The target is the bacterial UPF0235 protein Lepil_0373: MRRYSVHVKPKSSKQGVHVLEDGTLEVRVHSPPEDGKANAELIETLARHLGVKRRHVSIVSGETARHKIIEVSDV

The starting binder is a nanobody: QVQLVESGGGLVQAGGSLRLSCTASGRTDSIDQLAWFRQAPGKEREFLATVLVINDKTYYMDSVKGRFTISRDKGKNTVYLQMDSLKPEDTAVYYCTAIDYSSGKHHYWGQGTQVTVSS

Here is the predicted structure of the unmutated complex.
């Protein structure tokens, strides 16, 4: 089980995963921040990027914030 | 606690290469991410590259992309920084870091290794 700090950038024209100047991952998503849409897209984007199933990716801190802690299970 | 020891620094001519190593010891099973930073004289500490422990995915800042390569040896708790096409502006103290997110964002730092690139 691993955790990662991510910064979510909603309403982006391109979806992707990048790195910030402090080593934090930046995840760009198309969805707006409201109604859990950005969170759902974040999980899908990270799962694809990390090569794990979506069910193994969860938000464990900062669900309503731009800075989040993501937990990844990789059995 | 996690301890980090860097090695492989030294003096090299411009255009040359060096390979830095960083060996982690202690509670290494809690480490989620490994990274390299550097600090040149009179400058702020600069993030360079990182590797995620879960899948060995790597990310680079644009300033070093294409010249530096981060990699990891899972069996030896060691992270490497291969530095190619070195320039005098790469002269700095290079630091290995380990990041544990499970108990808050906690960075462990090595003492650093000096890299000097002569023109």
């Amino acid at each position: 089980m691993r955790r990662y700090s991510v910064h979510v950038k909603p309403k982006s024209s391109k979806q992707g995963v990048h790195v910030l100047e402090d080593g934090t991952l930046e995840v760009r998503v198309h969805s707006p921040p409201e109604d859990g849409k950005a969170n759902a897209e974040l999980i899908e984007t990270l799962a694809r990027h990390l090569g794990v199933k979506r069910r193994h990716v969860s938000i464990v801190s900062g669900e309503t914030a731009r800075h989040k802690i993501i937990e990844v299970s990789d059995v | 606690q996690v301890q980090l020891v860097e090695s492989g620094g030294g003096l090299v001519q411009a255009g040359g290469s060096l390979r830095l190593s960083c060996t982690a010891s202690g509670r290494t099973d809690s480490i989620d991410q490994l990274a390299w930073f550097r600090q040149a004289p009179g400058k702020e500490r600069e993030f360079l590259a990182t590797v995620l422990v879960i899948n060995d995915k790597t990310y680079y800042m644009d300033s070093v992309k294409g010249r530096f390569t981060i990699s990891r040896d899972k069996g030896k708790n060691t992270v490497y920084l291969q530095m190619d096409s070195l320039k005098p502006e790469d002269t700095a103290v290079y630091y290995c870091t380990a990041i544990d997110y499970s108990s808050g964002k906690h960075h462990y730092w090595g003492q650093g290794t000096q890299v000097t690139v002569s023109s």

The site spans the target's N-terminal strand (Arg2 to Ser5), a hairpin (Val17 to Leu25), a helix end (His49 and Leu50) and the C-terminus. All three binder CDRs meet the N-terminal strand. CDR2 also reaches the helix, while CDR1, CDR2 and the framework share the hairpin. Residues are numbered sequentially along each chain, without an antibody numbering scheme.

All structures and outcomes here are computed rather than measured. Each variant is made from, and compared with, the working design, meaning the best one so far.

## Variant 1: K57I and I99M

The K57I/I99M variant's predicted affinity increases. In CDR2, Lys57 lies against target His49, whereas Ile57 rests on target Leu50, a plausible hydrophobic match. In CDR3, Ile99 has no stable contact and Met99 only grazes target Asp22. The contacts point to position 57, though neither mutation is tested alone. Both enter the working design.

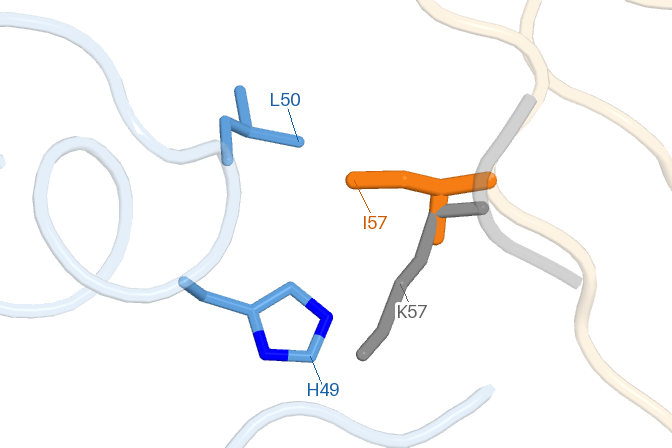
K57I beside target His49 and Leu50, with the old side chain gray, the new one orange and target residues blue. Only one of the repeated predictions is pictured each time, with dashes for its possible hydrogen bonds; the text goes by what most predictions agree on, which may be fewer bonds.

## Variant 2: V53I and S102G

Introduced together, V53I and S102G are a large setback for predicted binding. Binder residue 53 still touches target Arg2 but loses its backbone hydrogen bond to Tyr4, as do binder Asp32 and Ile54. Gly102 gives up serine's backbone bond to target Arg3. Extra bulk or glycine's flexibility may disturb the alignment along this strand.

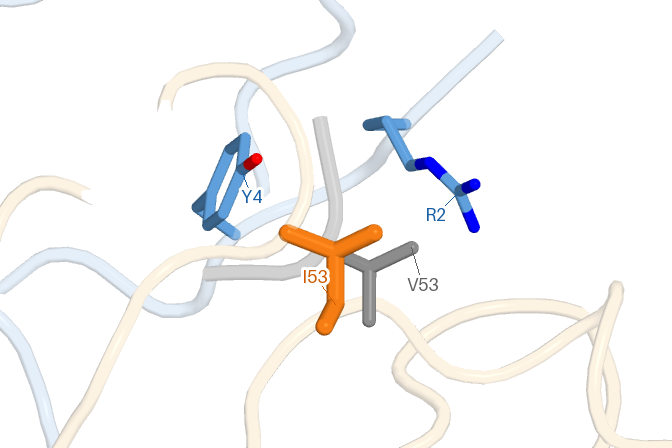
V53I with target Arg2 and Tyr4.

## Variant 3: I57N and S102G

Applied to the working design, I57N and S102G yield a much looser binder in the prediction. No reliable bound arrangement emerges, so the new contacts are unknown. Polar asparagine may be a poor substitute for isoleucine against target Leu50, but S102G, shared with the previous variant, is also a suspect.

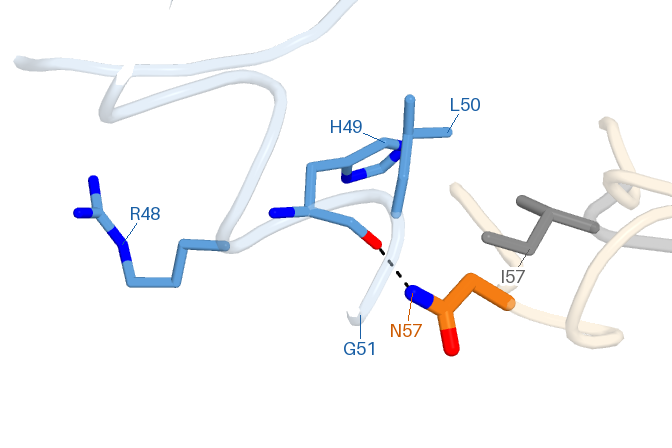
I57N near target Arg48, His49, Leu50 and Gly51.

## Variant 4: L52W and I54V

L52W and I54V render the binder far less potent in predicted binding, with no dependable placement. In the working design, Leu52 touches target Tyr4 and Leu25, and Ile54 nestles among target Arg2, Tyr4, Val72 and Asp74. Tryptophan may crowd the first space, while valine may underfill the second.

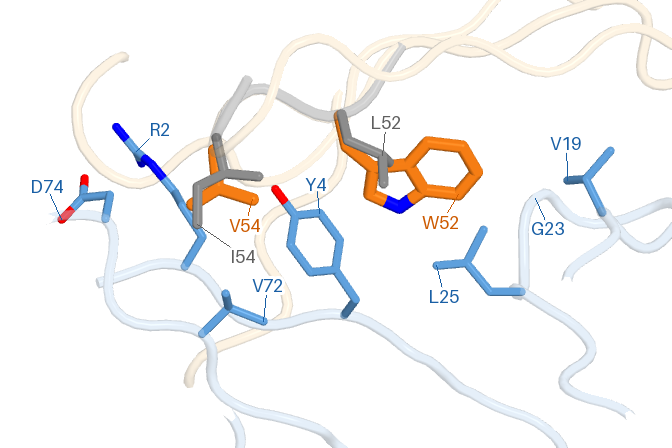
L52W and I54V laid onto the earlier design's pose, near target Arg2, Tyr4, Leu25 and Val72.

## Variant 5: I54N and N55H

Incorporating I54N and N55H is expected to reduce affinity sharply, and the complex becomes uncertain. Asparagine at 54 puts a polar amide where a hydrocarbon met target Tyr4 and Val72. Histidine may also be unable to reproduce binder Asn55's hydrogen bond to the backbone of target Leu50.

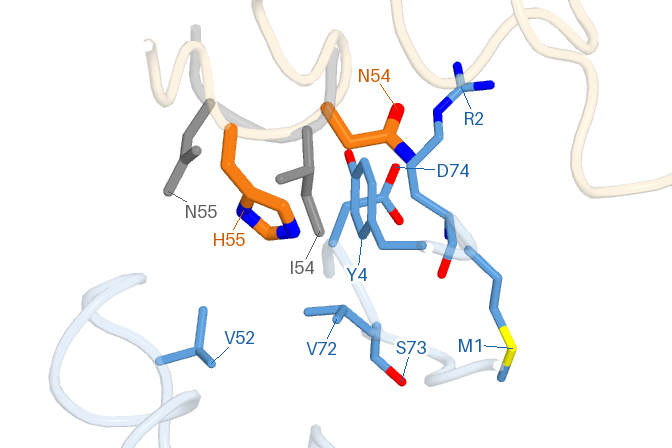
I54N and N55H laid onto the earlier design's pose, near target Arg2, Tyr4, Val72 and Asp74.

## Variant 6: D29S and Y101F

The D29S/Y101F variant's predicted affinity is about maintained. CDR1 residue 29 bonds to target Arg2 through its backbone, which serine preserves. In CDR3, phenylalanine covers target Arg3, Tyr4 and Ser5 just as tyrosine does, suggesting that the hydroxyl is dispensable. The working design stays as it is.

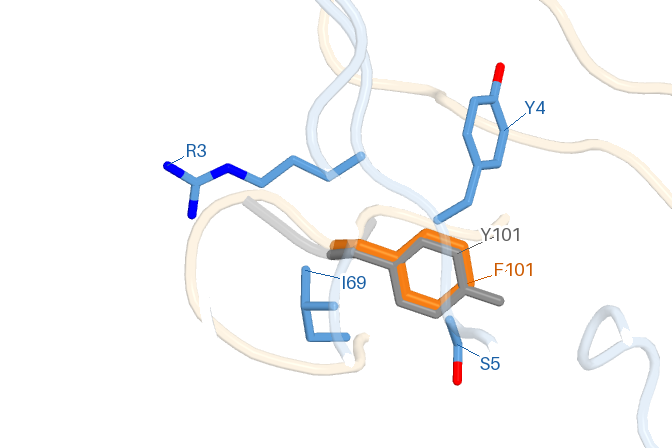
Y101F with target Arg3, Tyr4, Ser5 and Ile69.

## Variant 7: I54F and M99N

In this binder, I54F and M99N are a major setback for modelled binding, leaving no trustworthy pose. Phenylalanine is hydrophobic, but its ring may not fit Ile54's niche by target Tyr4 and Val72. Binder Met99 has little contact to lose, although its replacement could also contribute.

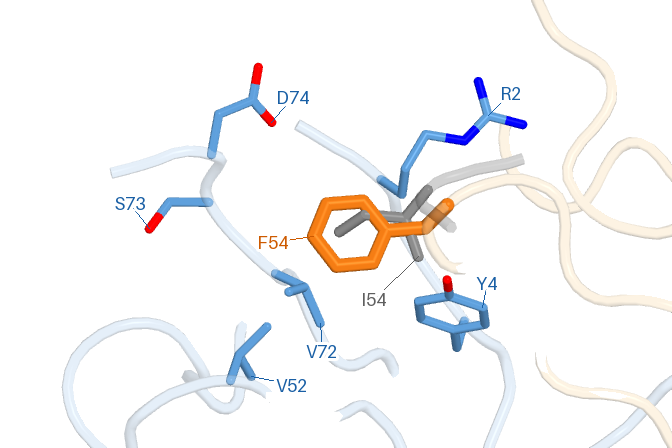
I54F among target Arg2, Tyr4, Val72 and Asp74.

## Variant 8: Y101F and H107Y

Y101F and H107Y together yield a tighter predicted binder. Phe101 retains the contacts with target Arg3, Tyr4 and Ser5. Further along CDR3, His107 only brushes target Asp22, whereas the longer tyrosine hydrogen-bonds to that residue's backbone. Because Y101F changed little alongside D29S, this bond is the likelier source of the gain. Both mutations are carried forward.

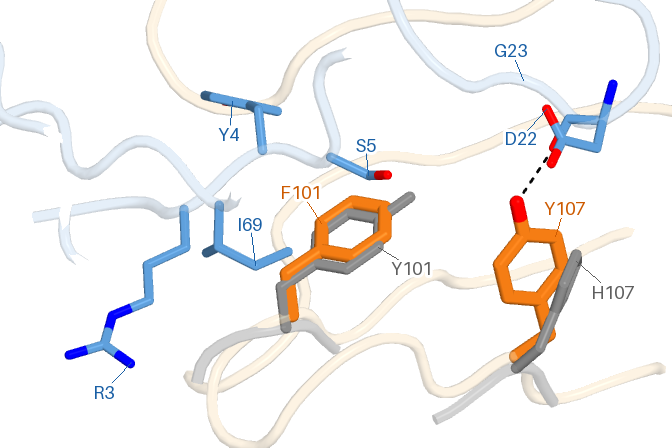
Y101F and H107Y with target Arg3, Tyr4, Ser5, Asp22 and Gly23.

## Variant 9: L52F and F101N

L52F and F101N are predicted to make binding far less potent. Binder Phe52 adds target Val19 and Leu50 to leucine's contacts, while Asn101 loses target Ser5. Other packing appears too, but binder Asp29 and Asp32 lose their hydrogen bonds to the N-terminal strand. Extra packing apparently cannot make up for a poorer hold on that strand.

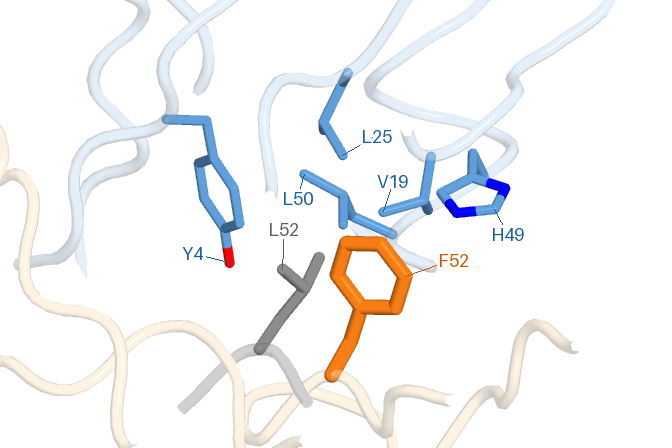
L52F with target Tyr4, Val19, Leu25, His49 and Leu50.

## Variant 10: I31V and F101E

Incorporating I31V and F101E is predicted to cut affinity severely, and the binder cannot be placed with confidence. Ile31 bonds to target Arg2 through its backbone, which valine could in principle retain. Glutamate seems the more disruptive change: despite target Arg3's positive charge nearby, it lacks the broad ring that lay along the strand.

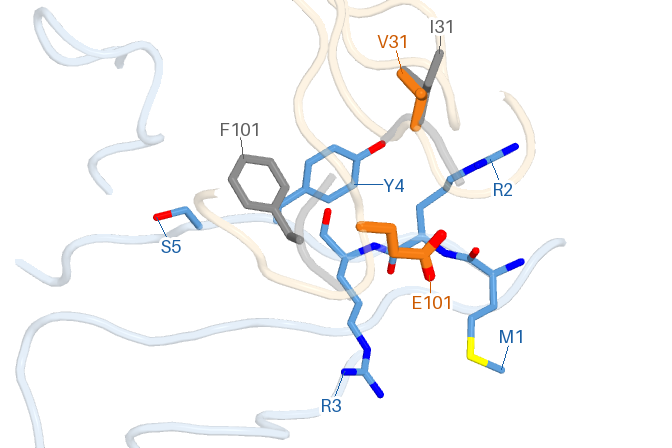
I31V and F101E laid onto the earlier design's pose, along target Met1 to Ser5.

## Variant 11: S30W and Y59H

The S30W/Y59H variant's computed affinity falls steeply, with no well-defined complex. Binder Tyr59 spans target Val17, Val19 and Leu25 and hydrogen-bonds to His49. The smaller, more polar histidine may serve that patch poorly. Alternatively, tryptophan may disrupt CDR1, where Ser30 only skims target Arg2.

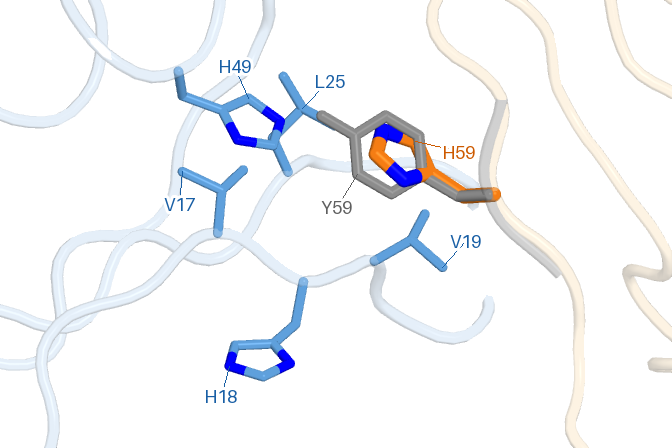
Y59H laid onto the earlier design's pose, near target Val17, Val19, Leu25 and His49.

## Variant 12: S102T and H106K

Introduced into this binder, S102T and H106K are roughly neutral for predicted binding. Threonine, a close relative of serine, keeps the backbone bond to target Arg3, and residue 106 has no lasting contact in either form. Binder Met99 and Phe101 gain contacts with target Gly23 and Thr24, respectively, to no clear benefit. Neither mutation is kept.

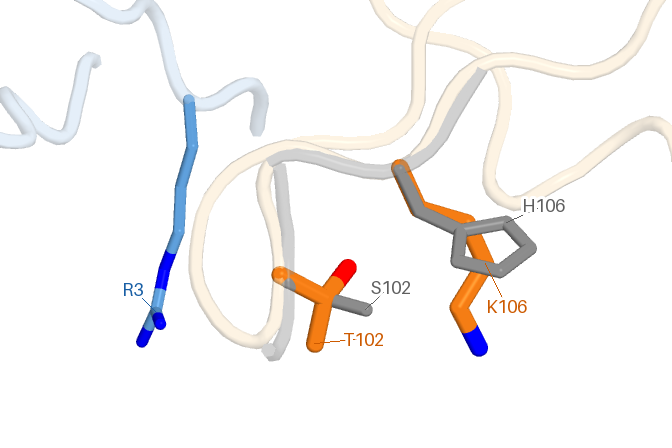
S102T and H106K with target Arg3.

## Variant 13: D29Y and D32Y

Applied to CDR1, D29Y and D32Y yield a far looser predicted binder whose position is unresolved. Asp32's side chain hydrogen-bonds to the backbone of target Arg3, and its own backbone bonds to target Tyr4. Bulky rings here and at binder position 29, beside target Arg2, may distort the loop, but their effects cannot be separated.

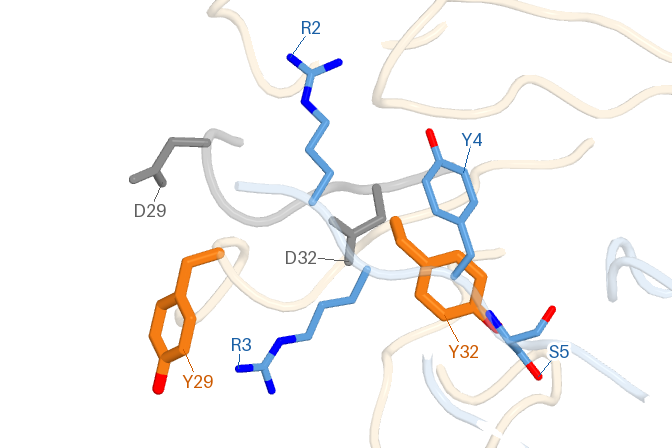
D29Y and D32Y along target Arg2 to Ser5.

## Variant 14: D29N and S102R

D29N and S102R leave the binder about as potent in predicted binding. The backbone bonds to target Arg2 and Arg3 survive. Binder Arg102 adds a hydrogen bond to the backbone of target Met1 but brings its positive charge close to target Arg2, so the effects may cancel. The working design is unchanged.

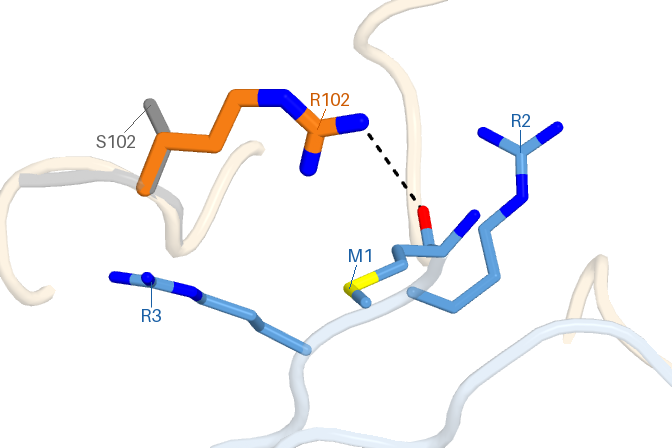
S102R with target Met1, Arg2 and Arg3.

## Variant 15: D32W and Y59L

Incorporating D32W and Y59L is not expected to alter affinity appreciably. Binder Trp32 trades aspartate's bond to target Arg3 for one to Met1, lies against Arg2 and Tyr4, and keeps its backbone bond to Tyr4. Of Tyr59's partners, Leu59 retains only target Val19, and binder Asp29 and Ile31 lose their bonds to target Arg2. New packing, including binder Ile54 against target Leu50 and Val52, may offset these losses. The pair is not adopted.

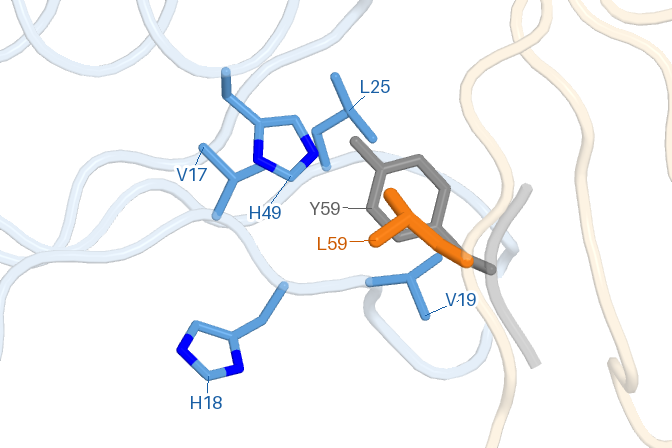
Y59L with target Val17, Val19, Leu25 and His49.

## Variant 16: I31Y and F101L

The I31Y/F101L variant's predicted affinity drops greatly. Yet Tyr31 keeps the backbone bond to target Arg2, and Leu101 still touches target Arg3, Tyr4 and Ser5. Binder Leu52 loses target Leu25, while other hairpin contacts appear. The contacts do not explain so large a drop, though position 101 may need a flat ring.

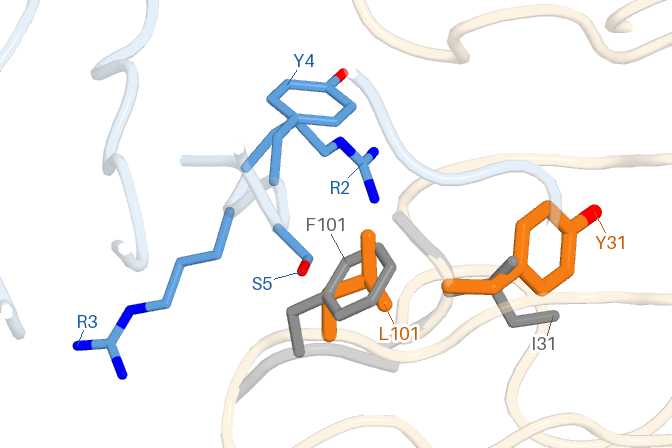
I31Y and F101L along target Arg2 to Ser5.

## Variant 17: Q33F and Y59L

Together, Q33F and Y59L are a large setback for computed binding, with no convincing bound structure. Phenylalanine cannot make binder Gln33's side-chain hydrogen bond to the backbone of target Gly23. Y59L was tolerated alongside D32W, which casts suspicion on Q33F, although here there is no tryptophan to compensate for leucine's shorter reach.

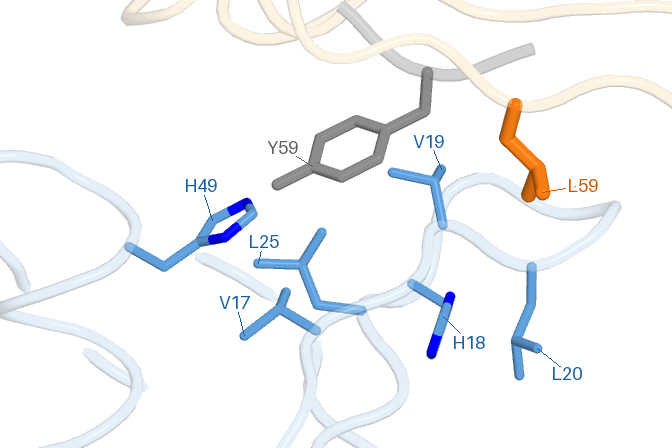
Y59L near target Val17 to Leu20, Leu25 and His49.

## The final design

The best design is variant 8, which carries K57I, I99M, Y101F and H107Y. It is predicted to bind far better than the starting nanobody, with a confidently modelled interface.

Its sequence is: QVQLVESGGGLVQAGGSLRLSCTASGRTDSIDQLAWFRQAPGKEREFLATVLVINDITYYMDSVKGRFTISRDKGKNTVYLQMDSLKPEDTAVYYCTAMDFSSGKHYYWGQGTQVTVSS

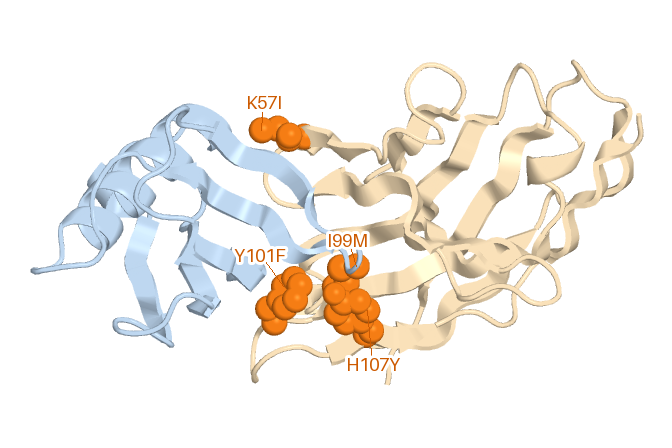
The final complex, with the target pale blue, the binder pale orange and side chains that differ from the start as orange spheres.

## What this target wants

Since the mutations come in pairs, preferences at single positions are inferences. The predictions favor backbone hydrogen bonds from binder residues 29, 31, 32, 54 and 102 to target Arg2, Arg3 and Tyr4, with phenylalanine or tyrosine at 101 covering that strand. There is some latitude: position 29 accepts serine or asparagine, 102 accepts threonine or arginine, and 32 accepts tryptophan when paired with Leu59.

In CDR2, they favor medium-sized aliphatic side chains, with Leu52 and Ile54 around target Tyr4 and Ile57 against the helix, while Tyr59 bridges helix and hairpin. At the hairpin's turn they favor polar partners, flanked by framework Phe37 and Phe47. Binder Gln33 and Tyr107 bond to the backbones of target Gly23 and Asp22, respectively, and binder Lys105 forms a salt bridge with that aspartate.

The changes to avoid, each seen only in variants with much weaker predicted binding, are aromatics at 33 or 52, replacements for Ile54, nonaromatic residues at 101 and glycine at 102.